Fitting a minibinder to the methyltransferase RlmH

The surface this binder covers is made of helices and the loops beside them. One helix, near the start of the target's chain, mixes tyrosines with charged side chains. Another, near the end, carries a run of hydrophobic residues followed by polar ones, and the neighboring loops offer methionines, a phenylalanine and exposed backbone. The target is ribosomal RNA large subunit methyltransferase H (RlmH) from Eubacteriales, and the binder is a 63-residue miniprotein.

Target sequence: MLKIDLIVLGKIKEKYLNEAIDEYKKRISRFASLNIIELKDRDKPDKLSDAELDKIIDEESEEILTKIDEQSFVITLEIAGKLLTSEEFAEEIKNVSVRGYSKITLIIGGSNGFNKKVSNKADLKLSFGRMTMNHKLMRVVLMEQIFRCFKIINGEAYHK

Starting binder: QLPPGVNVEDFADRFIAEFYIMVQQFMEEHPGVGDDDDDSEEAKELAAQKMKKLIRAWLKKNY

Folding the sequences together gives this model.
């Protein structure tokens, strides 16, 4: 069974968002072992110099790097990444196993994003669009996309 | 099956956009704790139940 580590920053406080994530985890469990790794999101002061913001980003990025399994296929969510259809993303996921990977590491940055060290670890840089999106909402959207990918890969219900 | 004039890729992308809008609208109507001290635990539980129902309905409609 394919293993998926989802590295995210910040705890979702909203019960309704956690319920949505839990529902998708249940549905995905037929296809993959999904593990959500929640890292601490650093508080952002109202006024930051560029150097102070870079330091926060670097600290968060180093924590992300410690959680990446070196044997995994690494996917980052980045605004400048590749725009894929659901079918194209499903093909990428399908090809991970063909390439001999048993684990995928998916990374969503926090409100501050992440640095080039994290971005350079990516085997695939994925984009959901060029507009900025809330990272907690992005987490729910990614869960829907993962579920859709497995439905496509297995030819279930929505193959047409 | 598919609506007339829609290919599989375009149809899938449209449903993804609908999902984003649906969840975003729900989040705006039910903001998190923090900024609304009048929310009871009963109100928070009701909002969570409504979100669960929305996701299940979305899944049933689309899968």
């Amino acid at each position: 069974m394919l293993k998926i580590d989802l590295i995210v920053l910040g705890k979702i406080k909203e019960k309704y968002l956690n319920e949505a994530i839990d529902e998708y985890k249940k549905r995905i469990s037929r296809f993959a072992s999904l593990n959500i790794i929640e890292l601490k999101d650093r508080d952002k002061p109202d006024k930051l110099s560029d150097a102070e913001l870079d330091k926060i980003i670097d600290e968060e990025s180093e924590e992300i790097l410690t959680k990446i399994d070196e044997q995994s296929f690494v996917i980052t969510l980045e605004i400048a990444g590749k725009l894929l259809t659901s079918e194209e993303f499903a093909e990428e996921i399908k090809n991970v196993s063909v390439r001999g990977y048993s684990k995928i590491t998916l990374i969503i940055g926090g409100s501050n994003g992440f640095n080039k060290k994290v971005s350079n670890k990516a085997d695939l840089k994925l984009s959901f669009g060029r507009m900025t999106m809330n990272h907690k909402l992005m987490r729910v959207v990614l869960m829907e996309q993962i579920f859709r990918c497995f439905k496509i890969i297995n030819g279930e219900a929505y193959h047409k | 099956q598919l609506p007339p004039g829609v290919n599989v890729e375009d149809f899938a992308d449209r449903f993804i956009a609908e999902f984003y809008i649906m969840v975003q609208q729900f989040m705006e109507e039910h903001p998190g704790v923090g900024d609304d001290d009048d929310d009871s635990e009963e109100a928070k539980e009701l909002a969570a139940q409504k979100m669960k129902k929305l996701i299940r309905a979305w899944l049933k409609k689309n899968y």

Every structure and every effect on binding described here is a computer prediction, not a measurement. Each round edits the binder and compares the result with the baseline, the best design so far. At first that is the starting binder, which the prediction cannot place on the target with any certainty.

Round 1 puts serine in place of Asp13, leucine in place of Phe19, leucine in place of Ala48 and serine in place of Tyr63, and the design ranks worse. The edits remove a loop charge and two aromatic rings and enlarge a side chain in the second helix. Neither version settles on the target, so there are no contacts to explain the drop.

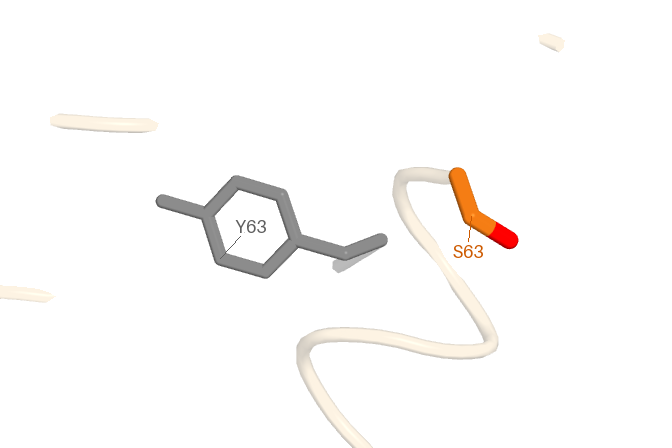
Serine in place of Tyr63, with no target residue near enough to draw; close-ups show old side chains in gray, new ones in orange and target residues in blue. The close-ups each come from a single predicted structure, whose polar contacts are dashed; the text follows the consensus of the predictions, so the two can differ.

Round 2 tries isoleucine in place of Met27, proline in place of His30, tyrosine in place of Glu45 and tyrosine in place of Trp58. It also ranks worse. Both helices and the loop between them change at once, and with the binder's position still uncertain, no one edit can be blamed.

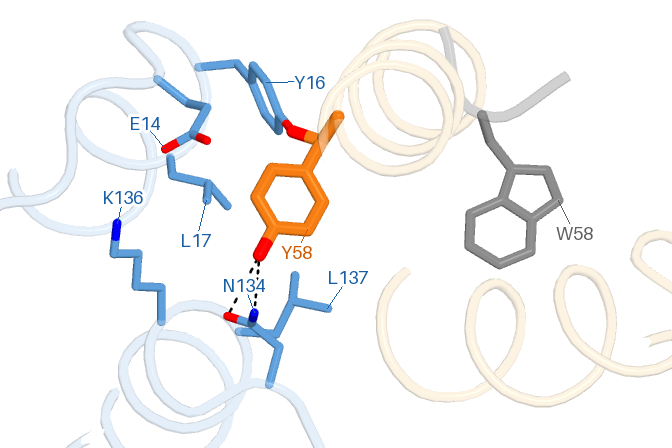
Tyrosine in place of Trp58, with the target's Tyr16, Leu17 and Leu137 among the residues drawn.

In round 3, tyrosine in place of Phe11, methionine in place of Gln24, arginine in place of Leu59 and aspartate in place of Asn62 give a worse ranking. The last two add charges to the second helix, but no reliable placement shows what they would face.

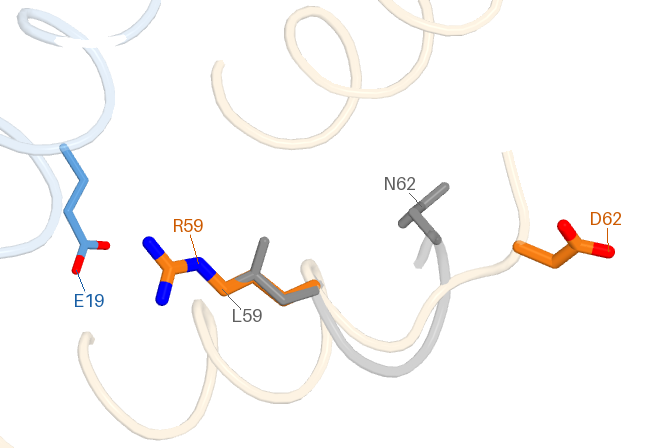
Arginine in place of Leu59 and aspartate in place of Asn62, with the target's Glu19.

Round 4 has only alanine in place of His30, and it ranks worse. This trims a ring from the loop after the first helix, with no dependable contacts before or after.

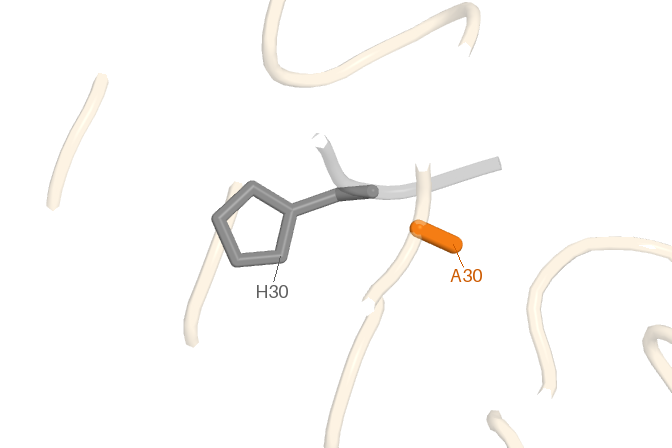
Alanine in place of His30, with no target residue within drawing range.

Isoleucine in place of Tyr63 ranks worse in round 5. The binder's final residue stays hydrophobic but gives up its ring and hydroxyl, and the binder remains unplaced.

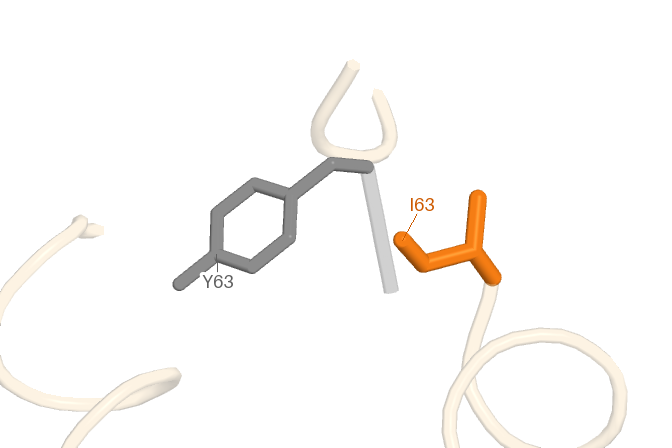
Isoleucine in place of Tyr63, too far from the target for any of its residues to appear.

Round 6, with methionine in place of Leu59, ranks worse too. A branched hydrophobic side chain in the second helix becomes a more flexible one, and there is no trustworthy interface in which to judge the difference.

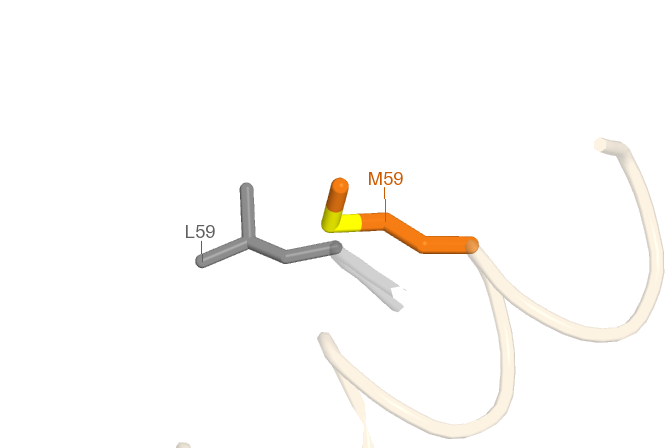
Methionine in place of Leu59, with no target residue nearby.

Round 7 combines isoleucine in place of Phe11, tryptophan in place of Ala47, asparagine in place of Arg56 and tryptophan in place of Tyr63. The set ranks worse. Adding large rings and removing a positive charge does not give the binder a definite seat.

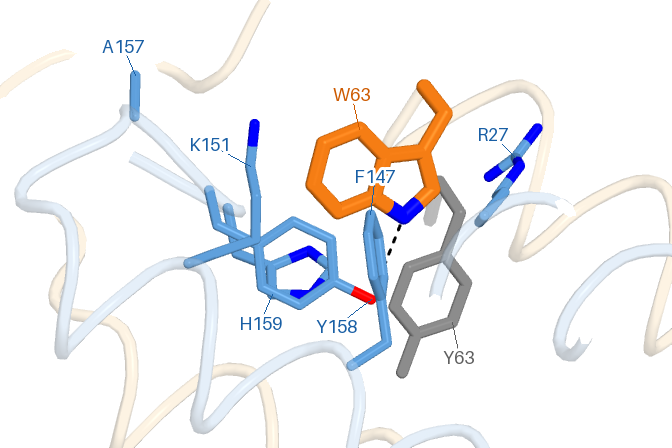
Tryptophan in place of Tyr63, with target residues including Phe147, Lys151 and Tyr158.

With lysine in place of Ala48, round 8 ranks worse. A small side chain in the second helix becomes long and positive, with no identifiable partner on the target.

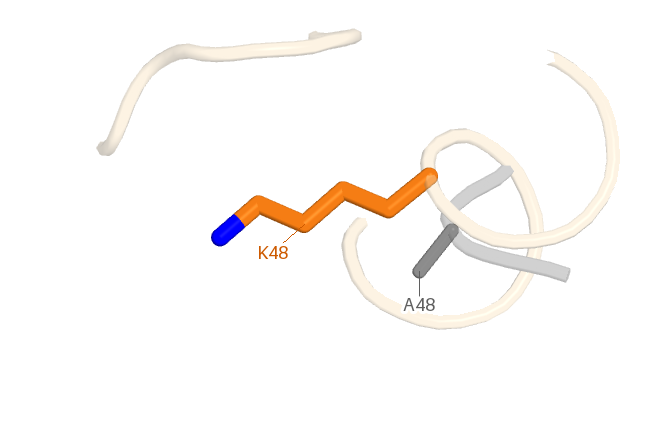
Lysine in place of Ala48, with no target residue close enough to show.

Round 9 puts glutamate in place of Asp36 and ranks worse. The edit keeps the charge and lengthens a side chain in the acidic loop between the helices. Again, no contacts account for the result.

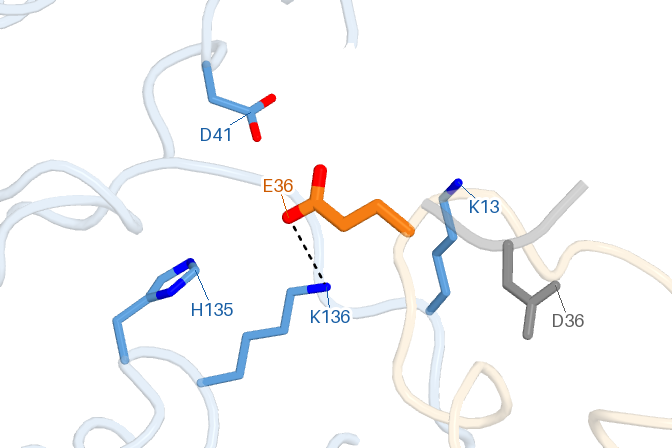
Glutamate in place of Asp36, with the target's Lys13, Asp41, His135 and Lys136.

Aspartate in place of Glu9 leaves the ranking about level in round 10. Shortening this acidic side chain in the binder's opening loop does nothing to settle its position, and the starting binder remains the baseline.

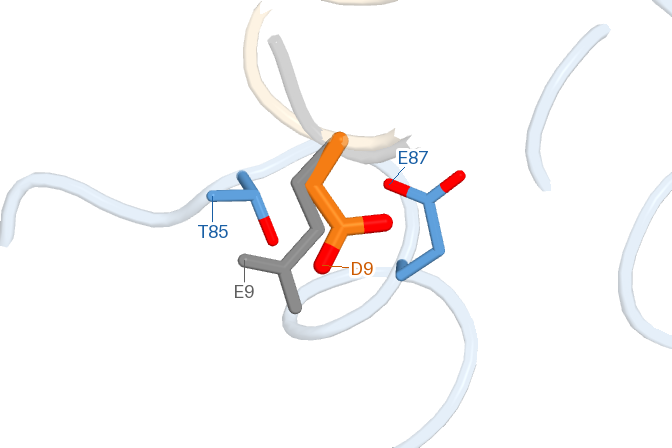
Aspartate in place of Glu9, with the target's Thr85 and Glu87.

Round 11 puts aspartate in place of Arg56, and the design ranks far better, becoming the new baseline. For the first time the prediction gives the binder a definite position, with both helices and the opening loop against the target. The new residue's own surroundings do not explain this. Asp56, in the second helix, lies close to the target's Glu23, a pairing of negative charges that should be unfavorable. The target's Glu23 does form a salt bridge, but with the binder's Lys52. The edit may work indirectly, tipping the prediction toward an arrangement that the rest of the binder already suits.

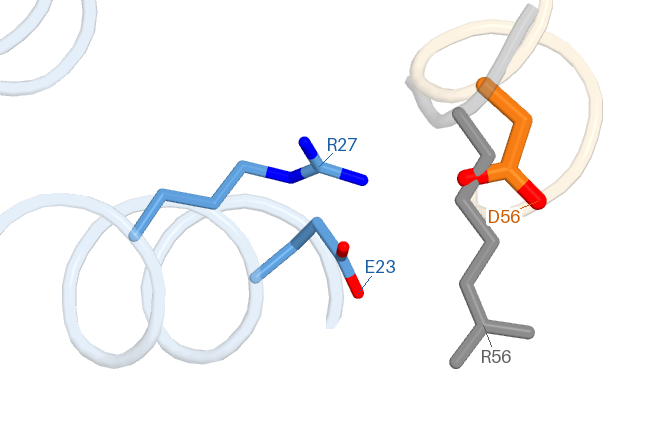
Aspartate in place of Arg56, with the target's Glu23 and Arg27.

Glycine in place of Phe26 ranks far worse in round 12. In the baseline, this ring in the first helix rests against the target's Tyr16, and without it the binder loses its defined position. Glycine offers the tyrosine no side chain and also tends to destabilize helices, so either effect could be responsible.

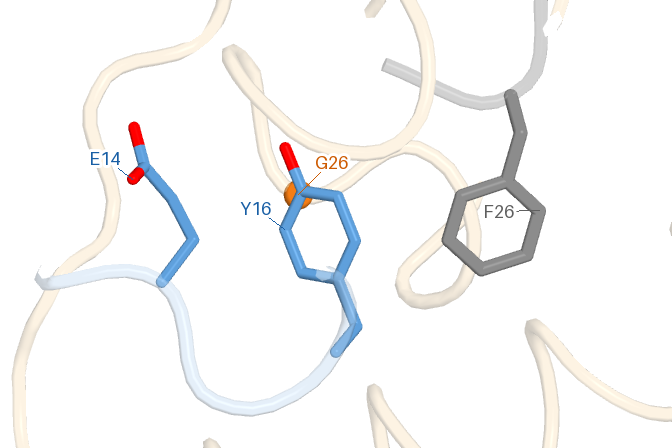
Glycine in place of Phe26, with the target's Glu14 and Tyr16.

Round 13 brings tyrosine in place of Phe11, alanine in place of Val23, aspartate in place of Gln24 and phenylalanine in place of Tyr63. It ranks far worse, and the placement becomes uncertain. In the baseline, the binder's Phe11 lies against the target's Met131 and Met133, Val23 meets the target's Leu137 and Val140, and Gln24 also touches that leucine. The binder's Tyr63 hydrogen bonds to the target's Glu144 and Arg148 while nestling among Phe147, Lys151 and Tyr158. The edits make one hydrophobic contact more polar, shrink another, set a charge beside a leucine and remove the terminal tyrosine's hydroxyl. Any of these could contribute.

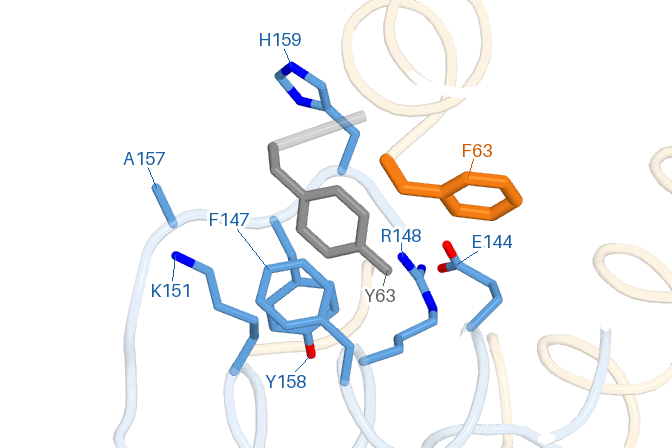
Phenylalanine in place of Tyr63, with target residues including Glu144, Phe147, Arg148 and Tyr158.

Round 14 tests methionine in place of Gln24 alone, and the ranking is far worse. The glutamine, in the first helix, leans on the target's Leu137. Methionine would seem a natural partner for leucine, yet the binder no longer docks convincingly. The contacts do not say why, but a hydrophobic neighbor is evidently no guarantee that a more hydrophobic residue will help.

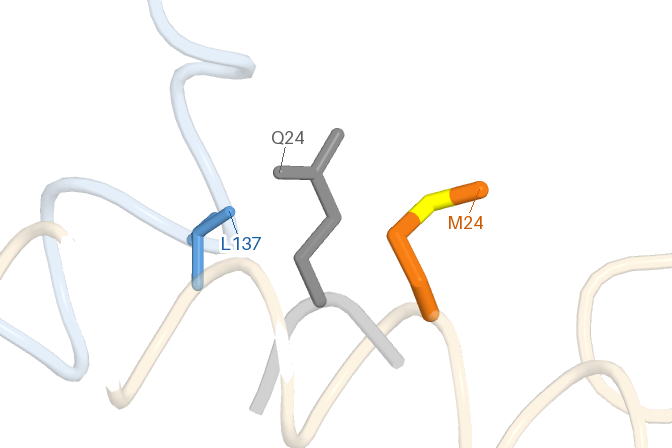
Methionine in place of Gln24, with the target's Leu137.

In round 15, methionine in place of Ala12, valine in place of Phe26, aspartate in place of Glu45 and lysine in place of Trp58 together rank far worse. The binder's Ala12 had tucked against the target's Leu83, Leu84 and Phe128, sharing a backbone hydrogen bond with the last, and methionine may be too large to sit so close. Valine removes the ring next to the target's Tyr16. Aspartate shortens the side chain that formed a salt bridge with the target's Lys15, and lysine replaces a tryptophan that hydrogen bonded to the target's Glu144. No clear placement survives, and the effects cannot be separated.

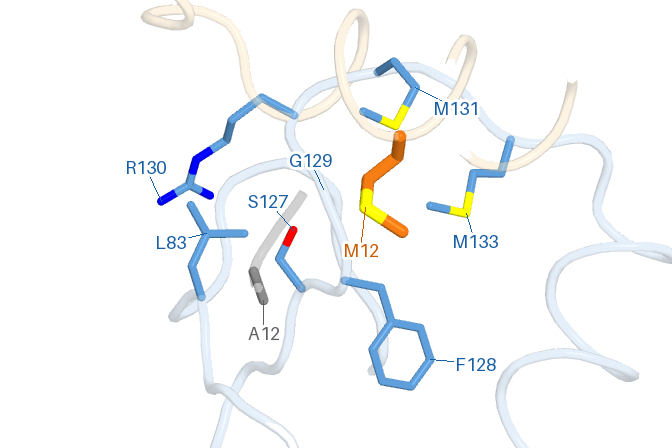
Methionine in place of Ala12, with target residues including Leu83, Phe128 and Met131.

Round 16 uses glutamate in place of Asp13, leucine in place of Phe15, methionine in place of Phe26 and aspartate in place of Ala47. This design ranks far worse, again without a settled position. The binder's Asp13 had touched the target's Thr85 and hydrogen bonded to Ser86, including its backbone, a geometry that a longer acid may miss. The binder's Phe15 had lain against the target's Glu144 and Arg148, while Phe26 and Ala47 both met the target's Tyr16. Losing flat rings and adding a charge beside that tyrosine are plausible costs, though none is isolated here.

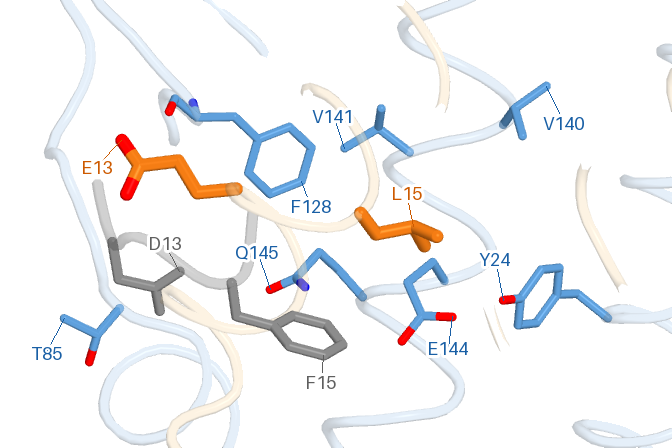
Leucine in place of Phe15 and glutamate in place of Asp13, with target residues including Thr85, Phe128 and Glu144.

Tryptophan in place of Ile55 ranks far worse in round 17. The isoleucine, in the second helix, fits against the target's Ala20, Glu23 and Tyr24. With tryptophan the binder has no reliable position, probably because the double ring is too bulky for the space where these helices meet.

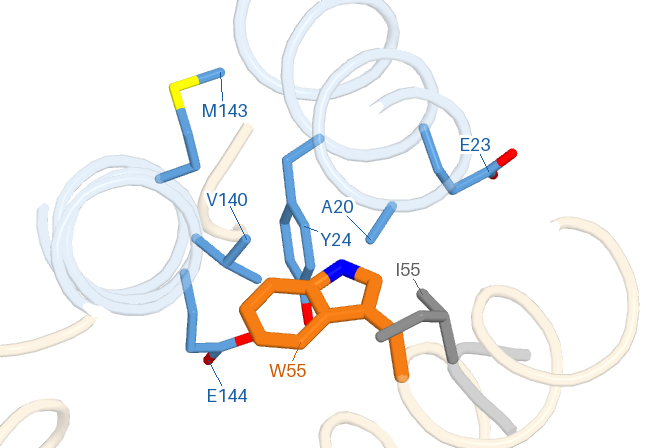
Tryptophan in place of Ile55, with target residues including Ala20, Glu23 and Tyr24.

Round 18 puts lysine in place of Asn7, histidine in place of Phe15, glycine in place of Asp39 and arginine in place of Asp56. It ranks better and becomes the baseline. Binder loop positions 7 and 39 make no lasting contact with the target before or after. His15, in the first helix, keeps a ring against the target's Arg148 and adds a hydrogen bond to Glu144, which phenylalanine's side chain cannot make.

The restored Arg56 turns the like-charge pairing with the target's Glu23 into a salt bridge, although it also sits near the target's positive Lys26 and Arg27. The binder's Lys52 gives up its own bridge to that glutamate and simply rests against it. Elsewhere, the binder's Val6 gains contact with the target's Met131, Trp58 now also presses against the target's Glu144, and Val23 loses touch with the target's Val140. The new polar pairings may explain the gain, but no edit can take sole credit. Arg56 was also in the unplaced starting binder, so its value seems to depend on the rest of the sequence.

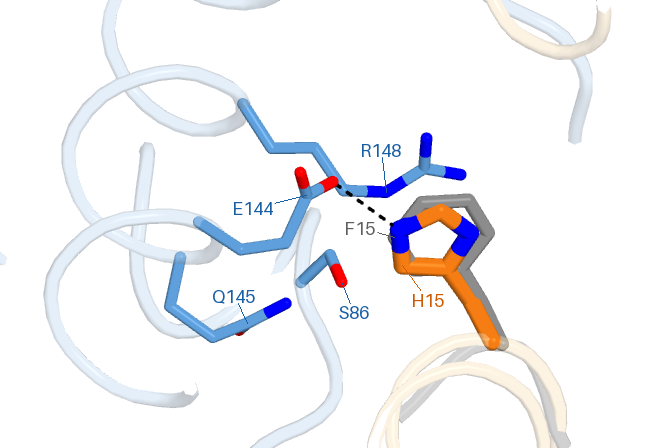
Histidine in place of Phe15, with the target's Ser86, Glu144, Gln145 and Arg148.

The round 18 design is the best overall, ranking far better than the start, with a confidently predicted interface. Because position 56 returns to arginine, the only edits that remain are Lys7, His15 and Gly39.

Final binder: QLPPGVKVEDFADRHIAEFYIMVQQFMEEHPGVGDDDDGSEEAKELAAQKMKKLIRAWLKKNY

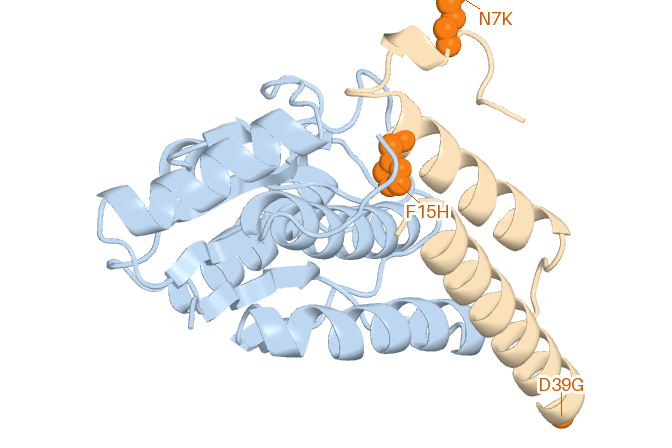
The whole final complex, with the target in pale blue, the binder in pale orange and side chains that differ from the start as orange spheres.

On this target, the predictions favor a hydrophobic center with well-matched polar groups around it. The binder's aromatic Phe11, Phe19 and Tyr20 cover the patch formed by the target's Met131, Met133, Leu137, Val140 and Val141, with the binder's Val23 and Gln24 also against Leu137. The target's Tyr16 is met by a ring at binder position 26, along with the binder's Met27, Ala47 and Met51. Medium-sized hydrophobic side chains, the binder's Ile55 and Leu59, lie against the target's Tyr24. Many of these positions were never edited alone, so their roles are inferred from the modelled contacts.

Around that center, the favored design offers hydrogen bonds to the target's Glu144 from the binder's His15, Trp58 and Tyr63. It keeps a small Ala12 against the target's Phe128, a short acidic Asp13 at the target's Ser86, Glu45 opposite the target's Lys15 and a positive side chain facing the target's Glu23. The clearest things to avoid, each ranking far worse as a single edit, are stripping binder position 26 down to glycine, enlarging position 55 to tryptophan and putting methionine in place of Gln24.